Tuning a nanobody against a DUF1326 domain-containing protein

The most distinctive residue of this site is a glutamate on a beta strand, which offers a binder both a charged side chain and a backbone to pair with. It belongs to a DUF1326 domain-containing protein from Hyphomicrobiales, and the sequence here may be just one domain of it. All the structures and effects on binding below come from computer prediction, and none has been measured in a lab.

Target: MCGGAMAHDATPAAATPQGWTYPFSCCSGYDCREVPDDWIVEGRDGYRVVISDELIPMSDTRIKQSPDGRFHWCSVAGANDGKTICLFAPPRGM

Starting nanobody: EVQLVESGGGLVQAGGSLRLFCAASGFTFDSHPMAWLRQAPGKRREWVAYIPREGGSLYADSVRDRFTISRDNAKNTVSLQMNSLKPEDTAIYFCAALIRKRLSFDLDDDEFDHWGQGTQVTVSS

Numbering runs sequentially along each chain and follows no antibody scheme. Replacements are always in the binder. At the start, its CDR3 pairs backbone to backbone with that glutamate, target Glu42, while CDR2 covers the target's acidic Asp37 and Asp38 and its nonpolar Val41 and Val50.

Round 1 makes S104R+D106S+L107I+D108W in CDR3. Binder Ser104 grazes target Glu42, and Asp106 presses a like charge against it. Binder Leu107 rests on target Val41 and pairs with the Glu42 backbone, while Asp108 hydrogen-bonds to the backbone of target Arg44. The set is predicted to strengthen binding and becomes the current lead. Ser106 now bonds to the Glu42 backbone, Ile107 keeps leucine's contacts, and Trp108 lies over target Gly43 and Arg44. Shedding negative charge near a glutamate plausibly helps, though no single replacement can take the credit.

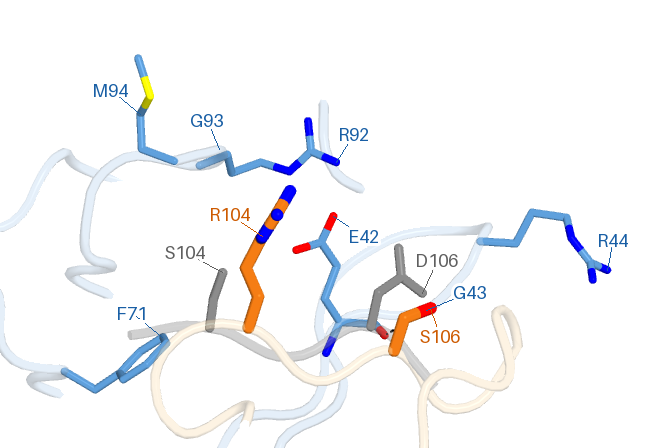
S104R and D106S near target Glu42 and Arg44, with old side chains gray, new ones orange and target residues blue. These views use one predicted model apiece and draw its polar contacts as dashes; the discussion ignores those that don't recur across predictions.

Round 2 tries P52A+R104S+F105Y+W108D. Binder Pro52, in CDR2, sits against target Asp38 and Val50. In CDR3, Arg104 skims target Glu42, Phe105 pairs with its backbone, and Trp108 covers target Gly43 and Arg44. The calculation strongly disfavors the combination. It yields no reliable placement of the binder, so lost packing at 52 and 108 is only a possible explanation.

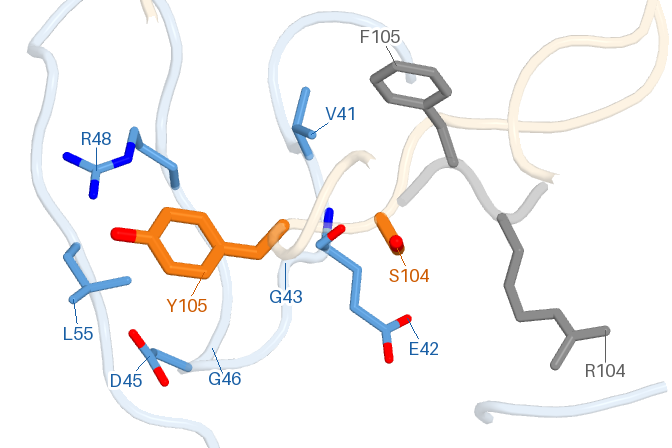
F105Y and R104S overlaid on the earlier pose, near target Val41, Glu42 and Gly43.

Round 3 is Y50D+E54T+R102S+R104F. In CDR2, Tyr50 lies on target Val41 and Val50 and bonds to the Asp38 backbone, while Glu54 makes a backbone hydrogen bond to target Trp39. Binder Arg102 and Arg104 only brush target Asp37 and Glu42, respectively. This is predicted to weaken binding greatly, and no trustworthy complex emerges. Putting a carboxylate where an aromatic ring meets valines is a likely contributor.

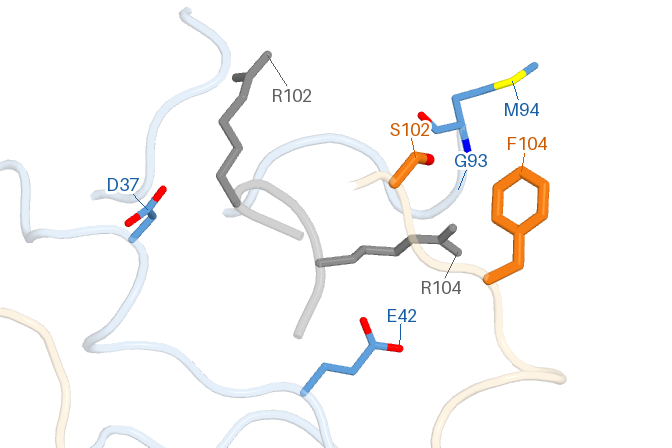
R104F and R102S overlaid on the earlier pose, with target Asp37, Glu42 and Met94.

Round 4 tests F105Y alone, where the binder's phenylalanine holds target Glu42 through its backbone. The replacement is favored by the calculation and joins the current lead. Tyr105 preserves the pairing and adds packing against target Asp37 and Asp38, probably because a ring with a polar tip suits that acidic helix. Its presence in round 2 shows how a useful replacement can be hidden by its companions.

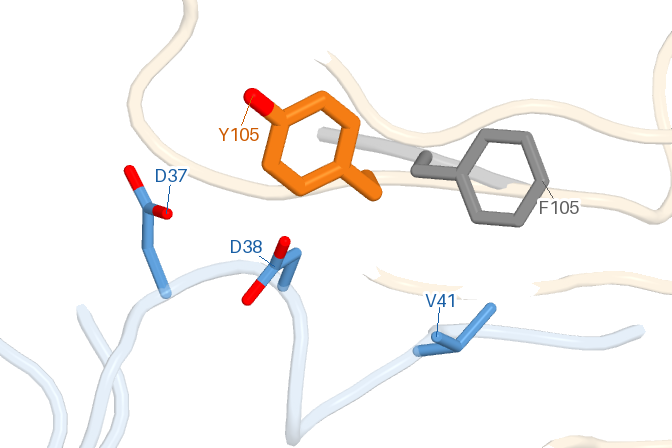
F105Y beside target Asp37, Asp38 and Val41.

Round 5 makes S106T, at the binder serine that bonds to the backbone of target Glu42. Predicted binding is essentially unchanged, and serine stays. Threonine packs against Glu42 in place of the hydrogen bond, apparently an even trade.

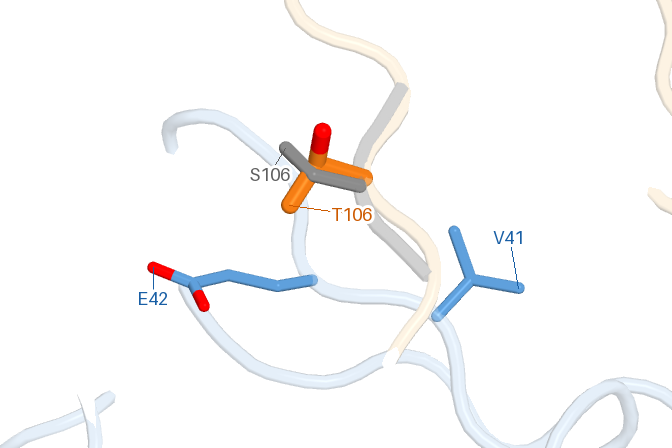
S106T beside target Val41 and Glu42.

Round 6 brings P52T+G56P+R104T+W108I. Binder Pro52 touches target Asp38 and Val50, Gly56 in CDR2 hardly reaches target Val50 and Ile51, and Trp108 spans target Glu42 to Arg44. In the current lead, binder Arg104 forms a salt bridge with target Glu42, bonds to Tyr47 and the Pro90 and Pro91 backbones, and lies against Phe71 and the like-charged Arg92.

The calculation favors this set, and all four are carried forward. Thr52 keeps proline's contacts, Pro56 gains packing on target Ile51, and Ile108 covers target Gly43 and Arg44. Thr104 hydrogen-bonds to target Glu42 and nestles against Phe71 and Pro90. Elsewhere, binder Arg53 gains packing on target Asp38, while binder Glu54 loses its bond to Trp39. The added nonpolar contact and relief from arginine repulsion may both contribute.

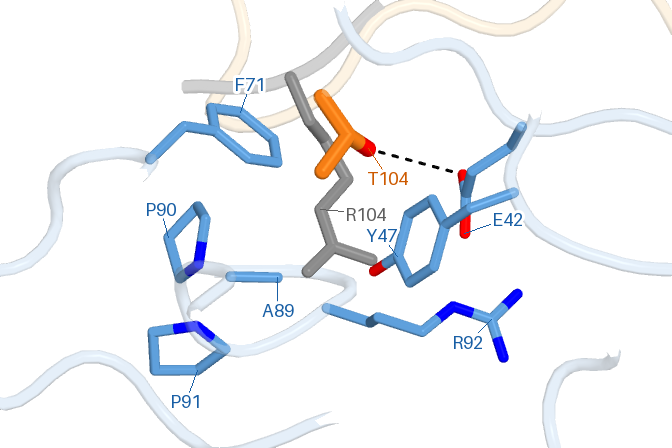
R104T among target Glu42, Tyr47, Phe71, Pro90 and Arg92.

Round 7 tries T52A+T104S+Y105F+S106D. The binder's two threonines hold the contacts just described, Tyr105 leans on target Asp37 and Asp38, and Ser106 now only grazes target Glu42. Binding is predicted to weaken sharply. The pose shifts: Ala52 loses target Val50, Ser104 and Phe105 scarcely reach the strand, and Asp106 lands on target Arg44, close to the like-charged Asp45. Trimming several fitted side chains while adding an acid probably loosens the whole arrangement.

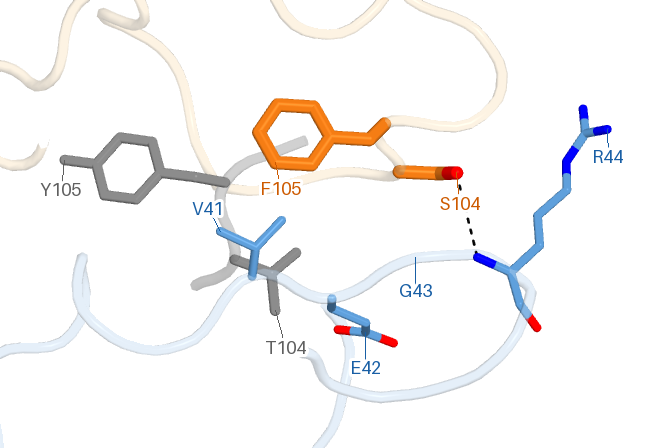
T104S and Y105F near target Val41 through Arg44, with the old binder overlaid on the new pose.

Round 8 makes P33K in CDR1, where the proline rests on target Asp38. It is heavily disfavored by the calculation, which finds no dependable binding mode. Lysine beside two aspartates sounds attractive, but this spot may need proline's compactness or its restraint on the loop more than a charge.

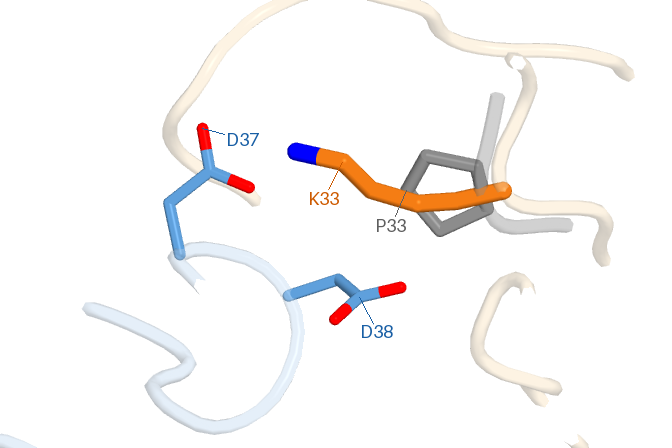
P33K beside target Asp37 and Asp38.

Round 9 combines Y50H+P56W+L103I+T104I. Binder Tyr50 covers the target's Val41 and Val50, and Pro56 its Ile51. In CDR3, Leu103 meets target Pro90 and Met94, and Thr104 bonds to target Glu42. Much weaker binding is predicted, with no credible pose to inspect. Isoleucine cannot supply threonine's hydroxyl and histidine offers less nonpolar surface than tyrosine, but the cause remains unresolved.

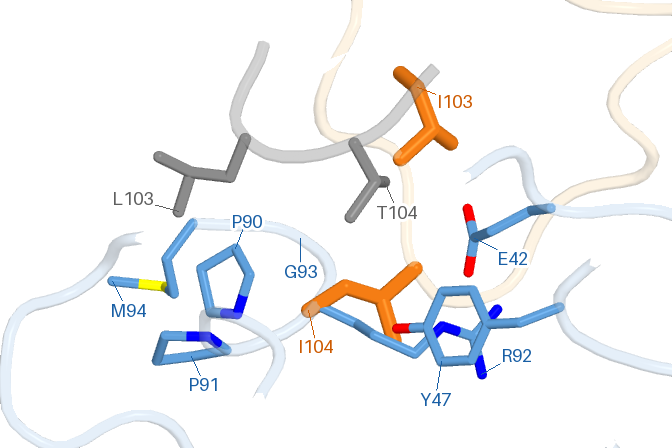
T104I and L103I overlaid on the earlier pose, near target Glu42, Pro90 and Met94.

Round 10 is R53N+P56L+S106H+I108E. Arg53, in CDR2, forms salt bridges with target Asp37 and Asp38. Binder Pro56 touches target Ile51, Ser106 skims target Glu42, and Ile108 covers target Gly43 and Arg44. The set is strongly disfavored by the calculation, and the binder's position becomes uncertain. Asparagine cannot balance the acidic pair, and any attraction between Glu108 and target Arg44 seems insufficient to compensate.

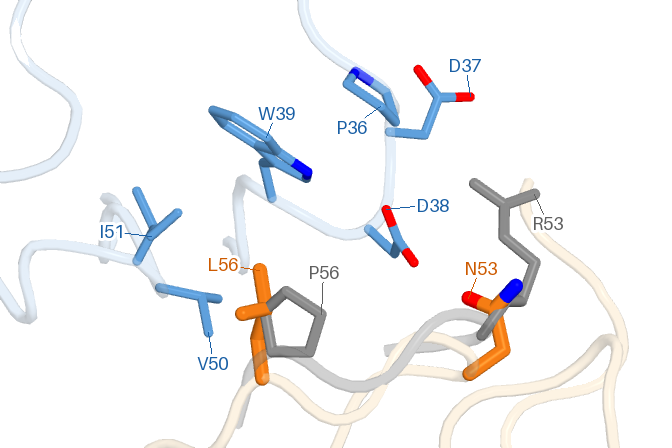
P56L and R53N near target Asp37, Asp38, Trp39 and Ile51.

Round 11 makes R53D+L103F+S106D+I107Q. Binder Arg53 engages the target's acidic pair, Leu103 its Pro90 and Met94, and Ile107 its Val41 and the Glu42 backbone, with Ser106 at the fringe. These replacements are predicted to weaken binding severely. No convincing complex forms, which would fit repulsion from the reversed charge at 53 and a poor match between glutamine and valine.

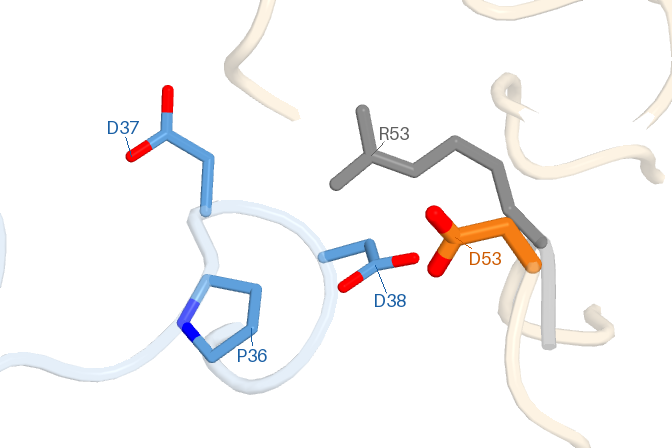
R53D beside target Pro36, Asp37 and Asp38.

Round 12 tests Y50T by itself. The binder's tyrosine spans target Val41 and Val50 and bonds to the Asp38 backbone. The calculation disfavors threonine by a wide margin and cannot place the binder reliably. A hydroxyl alone is apparently not enough, since the ring likely provides both reach and nonpolar cover. That reading also fits the aspartate and histidine variants.

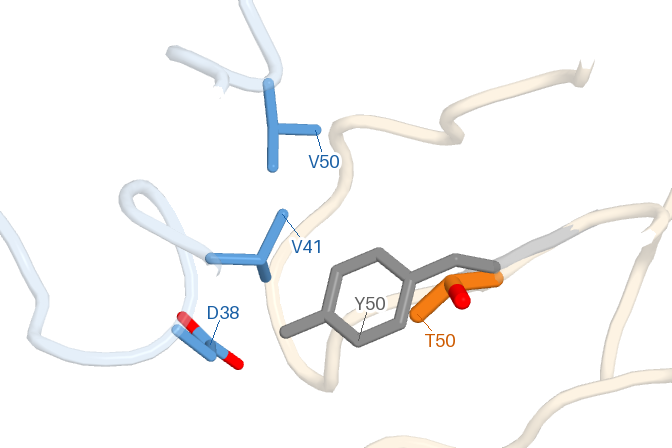
Y50T overlaid on the earlier pose, with target Asp38, Val41 and Val50.

Round 13 tries P56Y+K101R+S106D+I107L. Lys101, in CDR3, forms a salt bridge with target Asp37. Binder Pro56 sits on target Ile51, Ser106 brushes target Glu42, and Ile107 holds the strand at target Val41 and Glu42. A large weakening of binding is predicted. Tyr56 reaches target Trp39 as well as Ile51, but the pose moves, Arg101 and Leu107 make no lasting contact, and Thr104 loses its hydrogen bond. The bulkier ring or the added acid may displace CDR3.

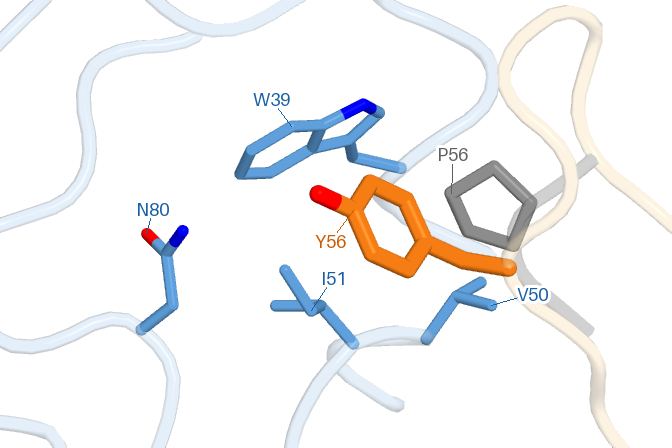
P56Y near target Trp39, Val50 and Ile51.

Round 14 brings P33H+P56Q+I107K+I108D. The binder's prolines touch target Asp38 and Ile51, and its isoleucines line the target from Val41 to Arg44. This variant is strongly disfavored by the calculation, leaving no clear pose. Every replacement turns a nonpolar side chain polar or charged, so lost packing is a reasonable guess.

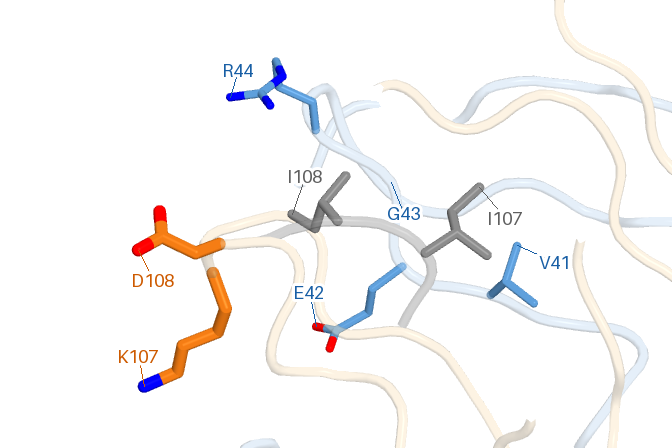
I108D and I107K overlaid on the earlier pose, along target Val41 through Arg44.

Round 15 makes R53T+K101G+T104R+I108D. Binder Arg53 and Lys101 supply the salt bridges to the target's acidic helix, Thr104 bonds to its Glu42, and Ile108 covers its Gly43 and Arg44. Predicted binding weakens substantially. Thr53 still hydrogen-bonds to target Asp38, Arg104 regains the Glu42 salt bridge along with its proximity to target Arg92, and Asp108 bonds to the target's Arg44 backbone. Gly101 makes no stable contact. Since Arg104 and Asp108 each appear in earlier leads, the missing salt bridges to the helix are the main suspect, though they are not tested separately.

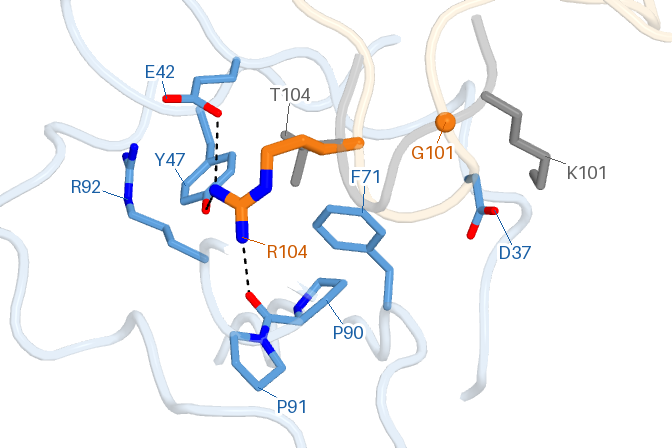
T104R and K101G with target Asp37, Glu42, Phe71 and Arg92.

Round 16 is T52Y+P56I+L58K+S106R. In CDR2, Thr52 touches target Asp38 and Val50, Pro56 target Ile51, and Leu58 target Arg48, Val50 and Asp53. Binder Ser106 has only marginal contact. The calculation heavily disfavors the set and settles on no secure pose. Tyrosine may crowd position 52, and lysine at 58 would bring positive charge toward target Arg48.

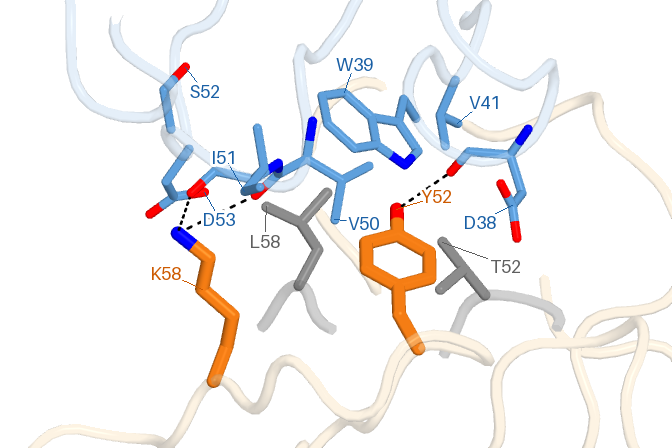
T52Y and L58K near target Asp38, Val50 and Asp53.

Round 17 tests I108T, at the binder isoleucine lying on target Gly43 and Arg44. This is predicted to weaken binding greatly. Thr108 has no persistent contact, the pose shifts, and binder Leu103, Thr104 and Tyr105 lose interactions with target Pro90, Glu42 and Asp37, respectively. Nonpolar bulk here, from isoleucine or the earlier tryptophan, may help hold the whole loop in place.

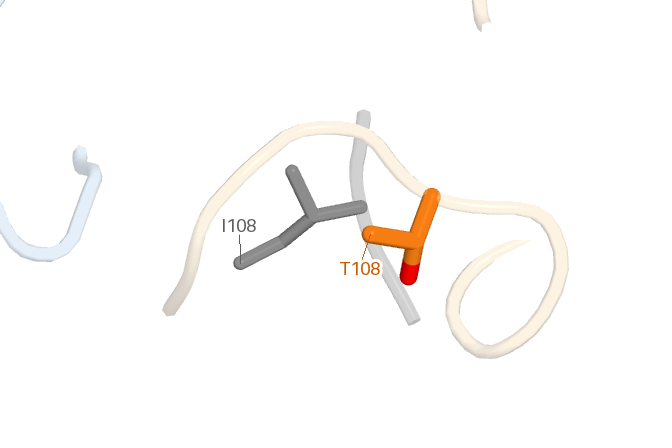
I108T, with the old binder overlaid on the new pose.

The best design overall is the lead from round 6, which differs from the start by P52T+G56P+S104T+F105Y+D106S+L107I+D108I. The calculation strongly favors it over the starting nanobody, although confidence in its predicted interface is only moderate.

Final nanobody: EVQLVESGGGLVQAGGSLRLFCAASGFTFDSHPMAWLRQAPGKRREWVAYITREGPSLYADSVRDRFTISRDNAKNTVSLQMNSLKPEDTAIYFCAALIRKRLTYSIIDDEFDHWGQGTQVTVSS

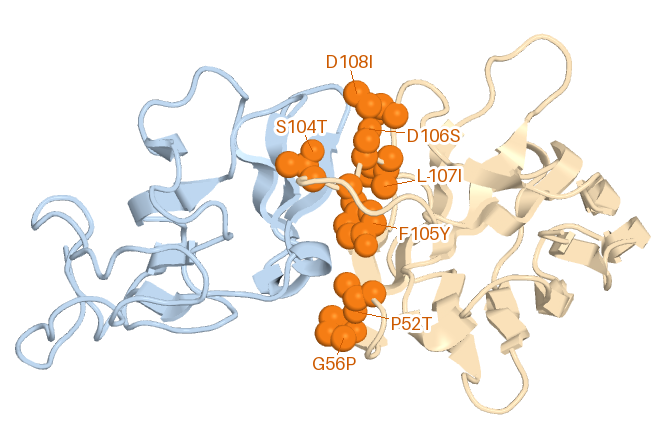
The whole final complex, with the target pale blue, the binder pale orange and side chains that differ from the start as orange spheres.

Along the target's Glu42 strand, the predictions favor a CDR3 that pairs through the backbone at 105 and 107. They prefer tyrosine at 105 and a sizable nonpolar side chain at 108, and accept serine or threonine at 106. The favored loop also has threonine at 104 and aliphatic residues at 103 and 107, though that evidence comes from grouped replacements.

Around target Asp37, Asp38 and the neighboring valines, single replacements support keeping binder Pro33 and Tyr50. Grouped ones point to positive charge at 53 and 101, compact residues such as threonine at 52 and proline at 56, and leucine at 58. The predictions argue against acids at binder positions 53, 106 and 108, against shrinking Tyr50, and against trading a snug nonpolar contact for a charge simply because the opposite charge lies nearby.